Editing an antibody Fv against a DHHA1 domain-containing protein

The surface this Fv covered was a helical stretch and the neighbouring strands of a DHHA1 domain-containing protein from a Flavobacteriales bacterium. All structures here were computer models, and all binding outcomes were predicted from them rather than measured.

Target sequence: MNYGLSVKGVRLAAFFMERPDRVKISMRSKGLLPVDRFLSAHFDGGGHANAAGGQSTAPLPEVVARFMELLPSFIAAHPE

Starting Fv: VH: EVQLQQSGTVLARPGTSVKMSCKASGYTSDNYLVHWVKQRPGQGLEWIGSIVPVFGIANYKQKFKGKAKLTAVTSASTAYMEVNSLTNEDSAVYYCTRLDIGPPEEYWGQGTLVTVSA VL: DIQMTQTTSSLSASLGDRVTIGCRASQDISNLLNWYQQKPDGAVRLLIYYASNLHSGVPSRFSGSGSGTHFSLTISNLEQEDIGTYFCHQFYSYPPTFGSGTKLEIK

Predicted structure:
Amino acid sequence: MNYGLSVKGVRLAAFFMERPDRVKISMRSKGLLPVDRFLSAHFDGGGHANAAGGQSTAPLPEVVARFMELLPSFIAAHPE
Amino acid sequence: EVQLQQSGTVLARPGTSVKMSCKASGYTSDNYLVHWVKQRPGQGLEWIGSIVPVFGIANYKQKFKGKAKLTAVTSASTAYMEVNSLTNEDSAVYYCTRLDIGPPEEYWGQGTLVTVSA
Amino acid sequence: DIQMTQTTSSLSASLGDRVTIGCRASQDISNLLNWYQQKPDGAVRLLIYYASNLHSGVPSRFSGSGSGTHFSLTISNLEQEDIGTYFCHQFYSYPPTFGSGTKLEIK
Repeated sequence: MNYGLSVKGVRLAAFFMERPDRVKISMRSKGLLPVDRFLSAHFDGGGHANAAGGQSTAPLPEVVARFMELLPSFIAAHPE
Repeated sequence: EVQLQQSGTVLARPGTSVKMSCKASGYTSDNYLVHWVKQRPGQGLEWIGSIVPVFGIANYKQKFKGKAKLTAVTSASTAYMEVNSLTNEDSAVYYCTRLDIGPPEEYWGQGTLVTVSA
Repeated sequence: DIQMTQTTSSLSASLGDRVTIGCRASQDISNLLNWYQQKPDGAVRLLIYYASNLHSGVPSRFSGSGSGTHFSLTISNLEQEDIGTYFCHQFYSYPPTFGSGTKLEIK
């Protein structure tokens, strides 16, 4: 099962892909929002500042909720 | 000038249900998370659960699974919580909080007082 | 569940004082901790996010510090409007949990 998120004003997109053993996360951003740092800090991930991937073995509802909970503070700490 | 308005005080009898609402004004974003928090008189704050309205995905603290039901109507910018099988232990103020992603902001509703008495 | 402990349940201080409120986590939560103020009328607002960042619109006399398991909120130059109850809150793991609160009264 796949879920997509597009955030106006921040120029950020995320995609959640449910797999048998984990949830995969893909993020893209524009400007000075280093999504690779967000994913490496919280979702066992990495990549480039504007295009990165991550993952979690938690159930999809928990992964999505954690993502939504953590992201606003990260965005606020990177105001560009 | 963004505000969360929660529904009014509820006086309820044991064994009934209550459905309360949390409406955001001044918003155009669909990308947010809503938490629900319980505070019994003279007590601290207890997390009940959360919902991501755009996906319709809810998570609950274990003790509230089957006790609370979280829903949302994204087009109305309104989240709901229904608490069933009310007892005196459910008498509390219930807060909703909204965590927006873009722009990143956190808002709290004014609380809904629920009093359960025979 | 991660237990958040605020050892001091109430505090009485004078206008202009500097007060410090502590919070302890039962395990390492990095800096994933917020501080909230609940006014006597029940209104709640975010003060500090990520342990040390001041939320917009919050007076600069509020500050937060700590990481790992030990955190503190400091209010300098205490004002009448600062009365209320202060809660720490971890969102490192589910379920997110709150401290029991520290009630601040003005002498």

Binder residues carry H: or L: for the heavy or light chain, and target residues have no prefix. Numbering runs sequentially along each chain, not by an antibody scheme. Each round started from the incumbent, the best design so far.

Round 1 tried H:Val54Lys in CDR-H2, where the valine had no lasting target contact. The edit was predicted to improve binding and was kept. The lysine only grazed Gly4 and Ser6, so contacts explained little; a polar side chain may simply have suited this rim position.

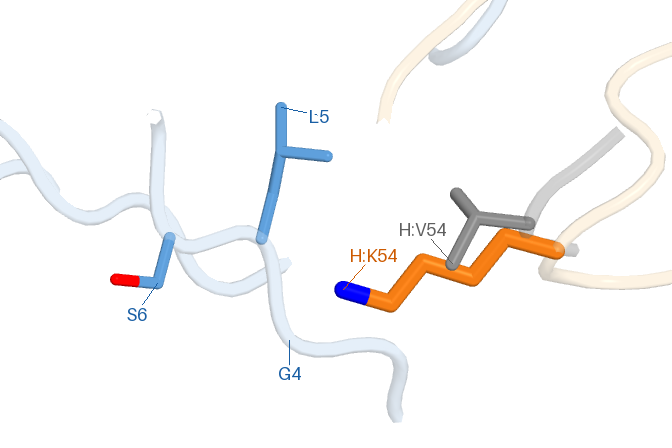
H:Val54Lys beside Gly4, Leu5 and Ser6, with the old side chain gray, the new one orange and the target residues blue. The close-ups each come from a single predicted structure, whose polar contacts are dashed; the text goes by what most predictions agree on, which may be fewer bonds.

Round 2 combined H:Leu33Glu, H:Ile57Leu and L:Tyr94His. The leucine had rested on Ala65 and Glu69, the isoleucine on Val64, and the tyrosine on Glu62 and Ala65 while hydrogen-bonding to Glu69. The set likely disfavored complex formation strongly and was dropped. No reliable pose emerged. I suspect repulsion between H:Glu33 and Glu69, though that edit was not tested alone.

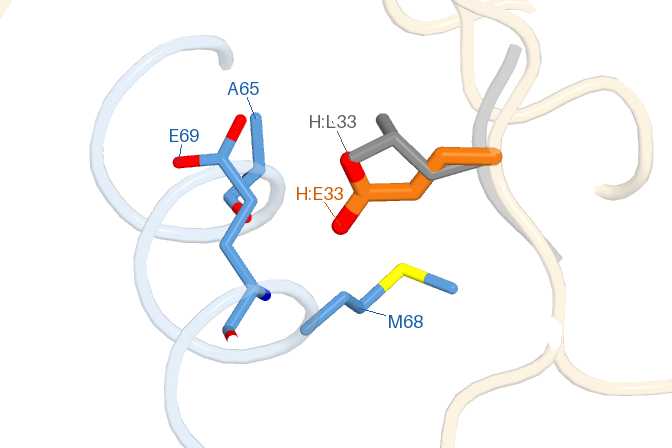
H:Leu33Glu laid onto the incumbent's pose, near Ala65, Met68 and Glu69.

Round 3 paired H:Tyr27Gln, at a CDR-H1 position without steady contact, with H:Lys54Asn, where lysine had brushed Gly4 and Ser6. This binder was predicted to stick about as well as the incumbent, which stayed. Neither new residue held a contact, suggesting that H:54 did not need a positive charge.

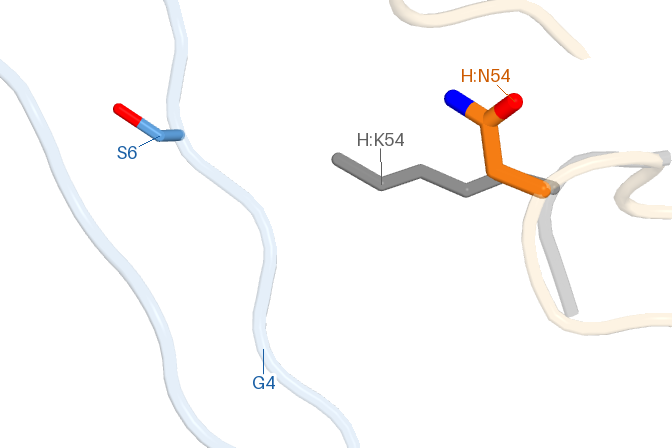
H:Lys54Asn beside Gly4 and Ser6.

Round 4 made H:Leu33Ile in CDR-H1 and L:Tyr92Lys in CDR-L3. The leucine had touched Ala65 and Glu69, and the tyrosine's backbone had hydrogen-bonded to Arg66. My read was a large predicted loss in affinity, and neither edit was kept. The pose changed, putting H:Ile33 on Glu62 and Ala65 and bonding the L:Lys92 backbone to Thr57. A positive charge near Arg66 may have driven the shift.

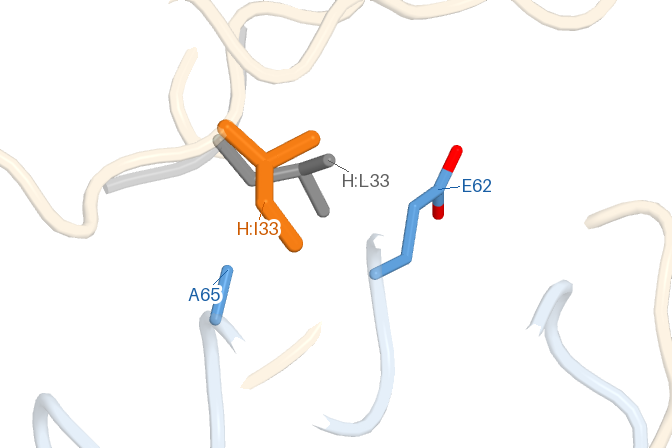
H:Leu33Ile near Glu62 and Ala65, with the old binder laid onto the new pose.

Round 5 brought H:Gly102Glu, L:Tyr50His and L:Tyr94Phe. The CDR-H3 glycine had skimmed Val7 and Lys8, L:Tyr50 had leaned on Ser73, and L:Tyr94 had contacted Glu62, Ala65 and Glu69. Against the incumbent, the computed outcome was a large gain, and all three were carried forward. H:Glu102 lay against Val7 and Gly9 and hydrogen-bonded to the backbone of Gly9 and Val10, plausibly because a loop's free amide groups suit a carboxylate. L:His50 hydrogen-bonded to Ser73, while L:Phe94, lacking the hydroxyl, lost the bond to Glu69 but stayed on Glu62. This round alone could not divide the credit.

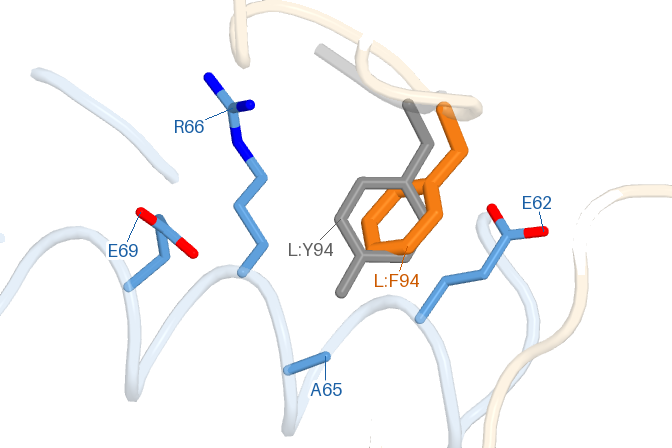
L:Tyr94Phe with Glu62, Ala65, Arg66 and Glu69.

Round 6 tried H:Leu99Arg in CDR-H3 and L:Tyr49His in the framework. The leucine had covered Glu69 and Pro72, and the tyrosine Ser73. The variant was predicted to bind less avidly than the incumbent and was dropped. H:Arg99 formed a salt bridge with Glu69 but left Pro72, and L:His49 hardly reached Ser73. The charge pair apparently did not repay the lost packing.

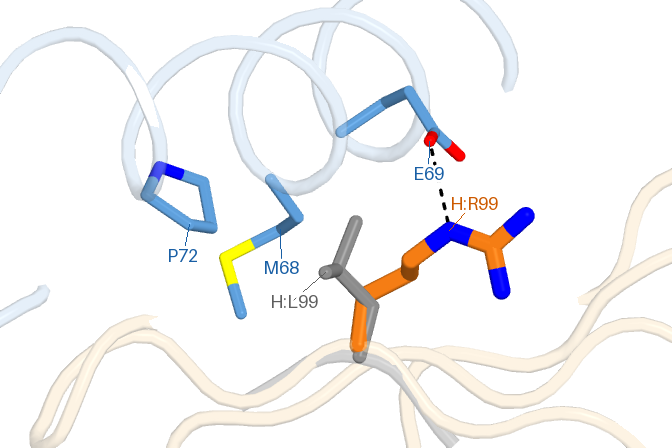
H:Leu99Arg with Met68, Glu69 and Pro72.

Round 7 paired H:Ala58Pro, where alanine had grazed Pro61, with L:Leu32Asn, where leucine had sat against Leu70. The pair weakened predicted binding and was discarded. L:Asn32 only brushed His42 and Leu70, and the proline's neighbours lost their Val64 contact and Pro61 hydrogen bond. Either reduced hydrophobic contact or a disturbed CDR-H2 could have been responsible.

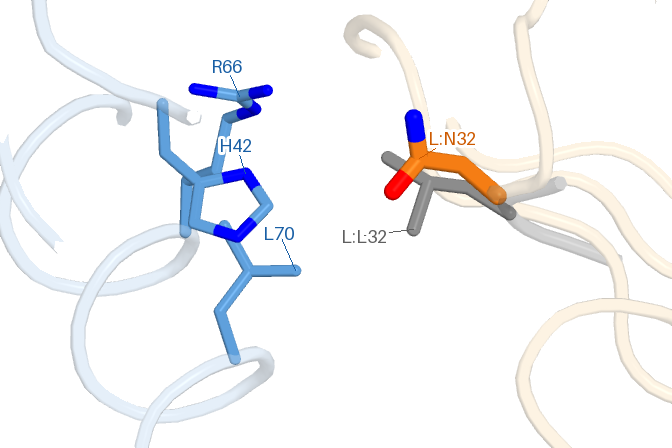
L:Leu32Asn with His42, Arg66 and Leu70.

Round 8 combined H:Asn31Leu, L:Leu32Val and L:His50Arg. The asparagine had touched Leu5 and hydrogen-bonded to the Ser6 backbone, the leucine had met Leu70, and the histidine had bonded to Ser73. These edits likely disfavored complex formation heavily, so the incumbent stood. H:Leu31 made only glancing contacts, L:Val32 met Ala76 instead, and L:Arg50 found no steady partner. Losing both hydrogen bonds probably contributed.

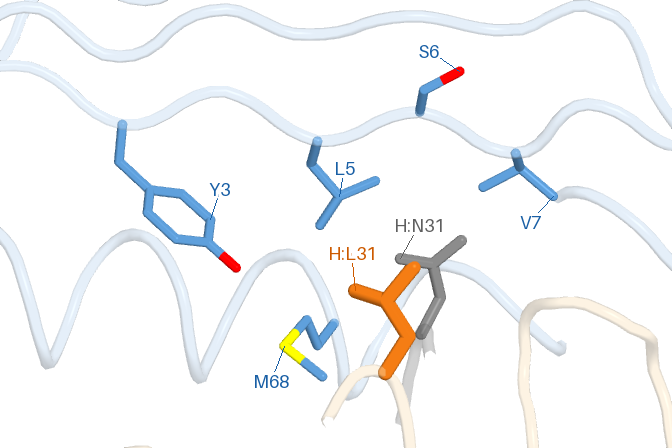
H:Asn31Leu with Tyr3, Leu5, Ser6, Val7 and Met68.

Round 9 made H:Lys54Ser, H:Glu102Asp and H:Pro104Asp. The lysine had skimmed Gly4 through Ser6, the glutamate had held the Gly9 loop, and the proline had rested on Pro72 and Ala76. This binder was predicted to stick far worse than the incumbent and was dropped. Without a trustworthy pose, I can only guess that one aspartate fell short of the loop and the other put charge against a nonpolar patch.

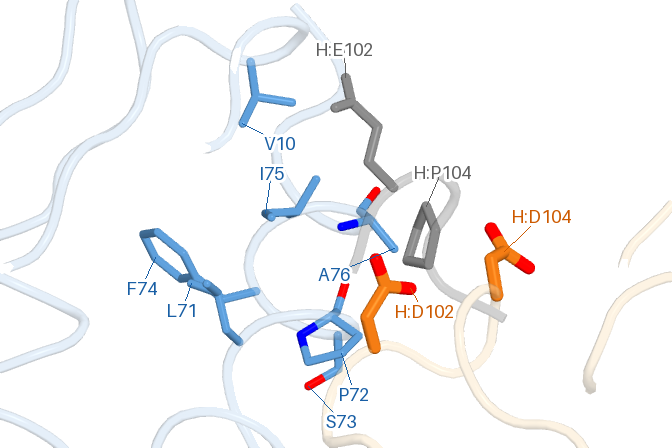
H:Glu102Asp and H:Pro104Asp laid onto the incumbent's pose, near Val10, Pro72, Ile75 and Ala76.

Round 10 tested L:Tyr92Asn, at the residue whose backbone bonded to Arg66. I read this as no real difference in predicted affinity, and tyrosine stayed. Asparagine made the same bond, as one would expect of a main-chain interaction, so the ring seemed dispensable.

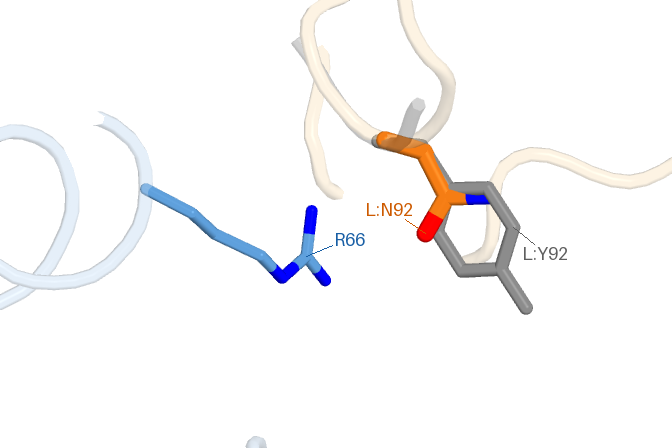
L:Tyr92Asn beside Arg66.

Round 11 brought H:Val52Tyr, H:Lys54Val and L:Tyr92Glu. The valine had fitted against Val64 and Met68, the lysine had brushed the strand, and the tyrosine had made its Arg66 bond. The computed outcome against the incumbent was a large loss, and nothing was kept. H:Tyr52 additionally reached Leu5 and L:Glu92 added a salt bridge to Arg66, but H:Asn31, H:Ile57 and H:Asn59 each lost an interaction. The bulky ring may have crowded them, and the set also undid round 1.

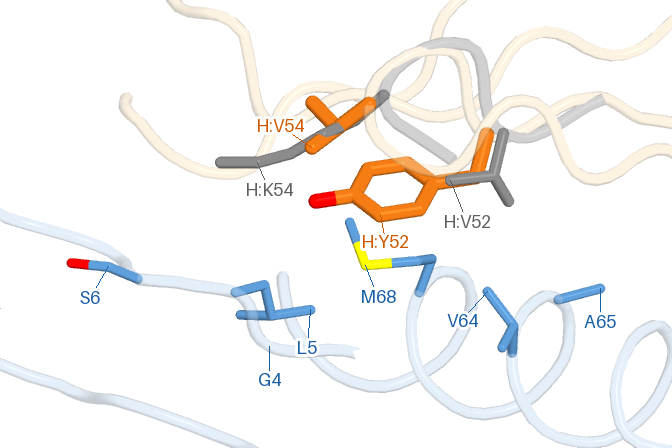
H:Val52Tyr and H:Lys54Val with Gly4, Leu5, Ser6, Val64 and Met68.

Round 12 paired H:Leu33Ile with L:Pro96Arg. The leucine had been touching Met68 and Glu69, while the CDR-L3 proline had no steady contact. The variant was predicted to bind more avidly than the incumbent and replaced it. H:Ile33 settled on Ala65 and Met68, L:Arg96 formed a salt bridge with Glu69, and H:His35 gained packing on that glutamate. Unlike the arginine in round 6, this one replaced a residue with no packing to lose, which may explain the difference, though neither edit was isolated.

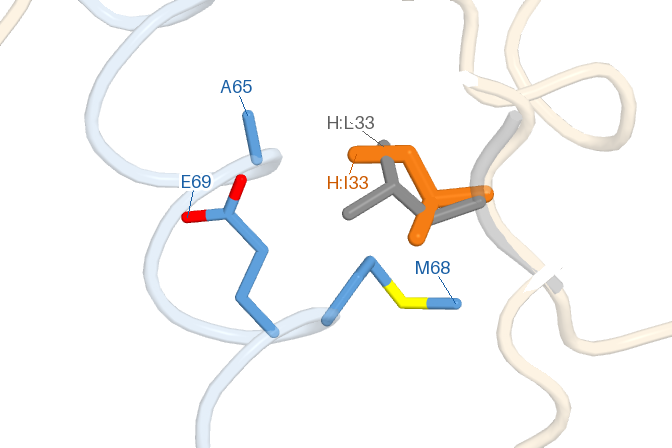
H:Leu33Ile with Ala65, Met68 and Glu69.

Round 13 tried H:Tyr32Ile, where tyrosine had grazed Met68, with H:Glu102His, where glutamate had bonded to Gly9 and Val10. The pair weakened modelled binding and was dropped. H:Ile32 still grazed Met68, while H:His102 touched Val10 without either hydrogen bond, making the missing carboxylate my main suspect.

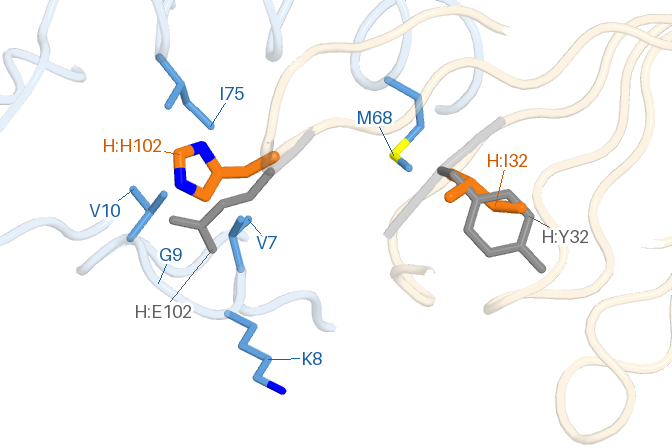
H:Glu102His and H:Tyr32Ile with Val7, Gly9, Val10 and Met68.

Round 14 made H:Ile101Leu and L:Phe94Tyr. The isoleucine had nestled among Val7, Met68, Leu71 and Pro72, and the phenylalanine against Glu62 and Ala65. Together they likely disfavored complex formation by a wide margin and were not kept. Both retained their contacts and added more, H:Leu101 with Ile75 and L:Tyr94 with Arg66 and Glu69. However, H:Glu102 lost its Gly9 packing and Val10 bond, so a change in side-chain branching may have displaced the residue next door.

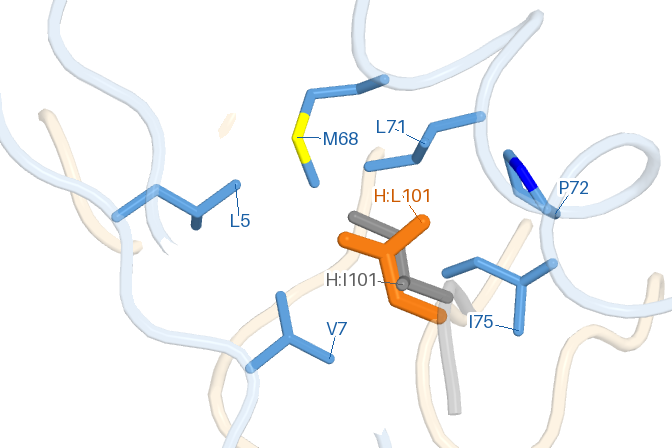
H:Ile101Leu among Val7, Met68, Leu71, Pro72 and Ile75.

Round 15 combined H:Asn59Ser and H:Leu99Glu. The asparagine had touched Pro61 and Glu62 and bonded to the Pro61 backbone; the leucine had covered Glu69 and Pro72. This binder was expected to stick far worse than the incumbent, which remained. It could not be placed with confidence. An acid facing Glu69 and a serine too short for Pro61 were both plausible causes.

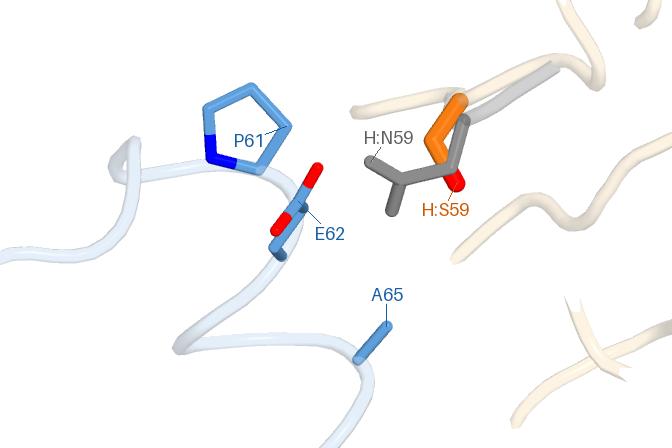
H:Asn59Ser laid onto the incumbent's pose, near Pro61, Glu62 and Ala65.

Round 16 brought H:His35Leu, H:Phe55Gly and H:Leu99His. The histidine had hydrogen-bonded to Glu69, the phenylalanine had spanned Tyr3, Gly4, Leu5, Phe16 and Val64, and the leucine had met Glu69 and Pro72. My read was a steep loss in predicted affinity, and the set was discarded. H:Leu35 scarcely reached Glu69, H:Gly55 only brushed Tyr3, and H:His99 held no contact. Stripping three contact points at once probably explained it.

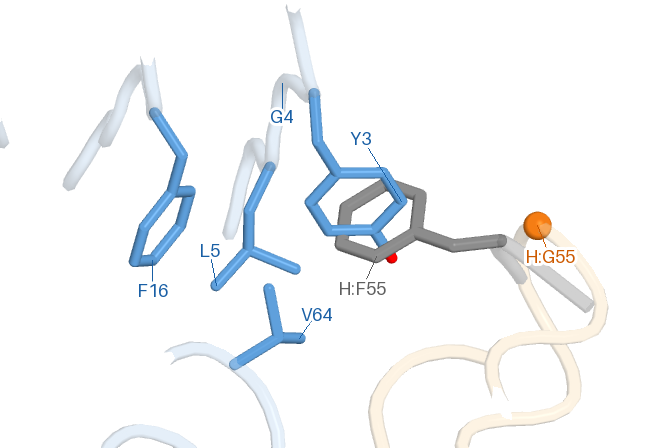
H:Phe55Gly with Tyr3, Gly4, Leu5, Phe16 and Val64.

Round 17 tested H:Glu102Gly alone, reverting the residue that contacted Val7, Gly9 and Val10. Relative to the incumbent, the computed outcome was a loss, so glutamate stayed. Glycine merely grazed Val7. This isolated a contribution from the glutamate, most likely through its hold on the loop backbone.

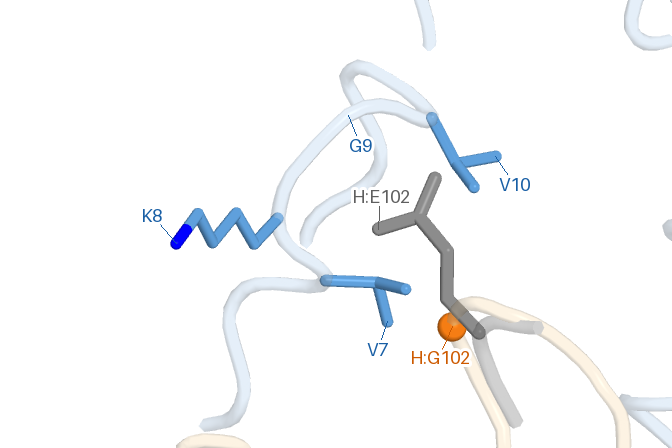
H:Glu102Gly with Val7, Lys8, Gly9 and Val10.

Round 18 tried H:Pro104Met, where proline had rested on Pro72 and Ala76. The variant was predicted to bind about as well as the incumbent and was not adopted. Methionine lay on Pro72 and Ser73, suggesting that another nonpolar residue could serve. H:Glu102 lost its Gly9 interactions at no evident cost, hinting that its Val10 bond mattered more.

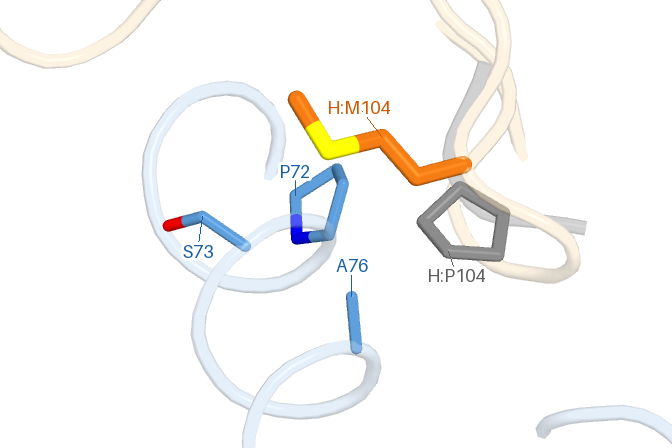
H:Pro104Met with Pro72, Ser73 and Ala76.

The best design overall came from round 12 and was predicted to bind far better than the start, with a confidently modelled interface. It carried H:Leu33Ile, H:Val54Lys, H:Gly102Glu, L:Tyr50His, L:Tyr94Phe and L:Pro96Arg.

Final Fv: VH: EVQLQQSGTVLARPGTSVKMSCKASGYTSDNYIVHWVKQRPGQGLEWIGSIVPKFGIANYKQKFKGKAKLTAVTSASTAYMEVNSLTNEDSAVYYCTRLDIEPPEEYWGQGTLVTVSA VL: DIQMTQTTSSLSASLGDRVTIGCRASQDISNLLNWYQQKPDGAVRLLIYHASNLHSGVPSRFSGSGSGTHFSLTISNLEQEDIGTYFCHQFYSFPRTFGSGTKLEIK

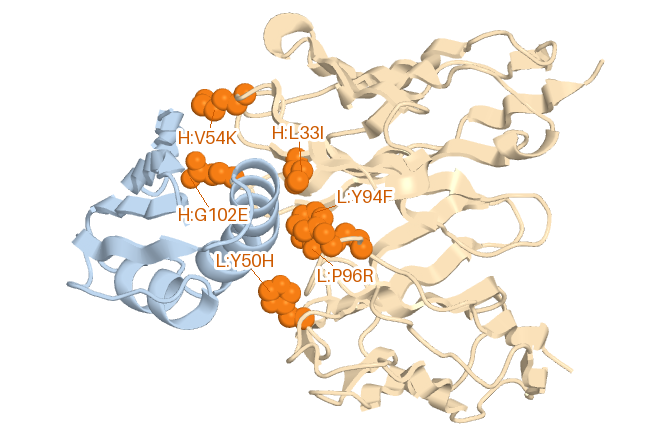
The whole final complex, with the target pale blue, the binder pale orange and the side chains that differ from the start as orange spheres.

The predictions favored a hydrophobic centre over the target's strand and helix: an aromatic at H:55, compact branched residues at H:33 and H:52, leucine at H:99 and isoleucine at H:101, flanked by nonpolar residues at H:104, L:32 and L:94. Around it they favored polar groups that reached the target's backbone, namely asparagines at H:31 and H:59 and glutamate at H:102, along with L:His50 for Ser73 and H:His35 and L:Arg96 for Glu69. Single edits supported H:Glu102 and H:Lys54; most other preferences were inferred from grouped edits.

The designs predicted to fare worse put acids near Glu69 or Pro72, lysine near Arg66 or bulk at H:52, or gave up established packing and hydrogen bonds. New salt bridges and extra contacts did not rescue those that disturbed the existing fit.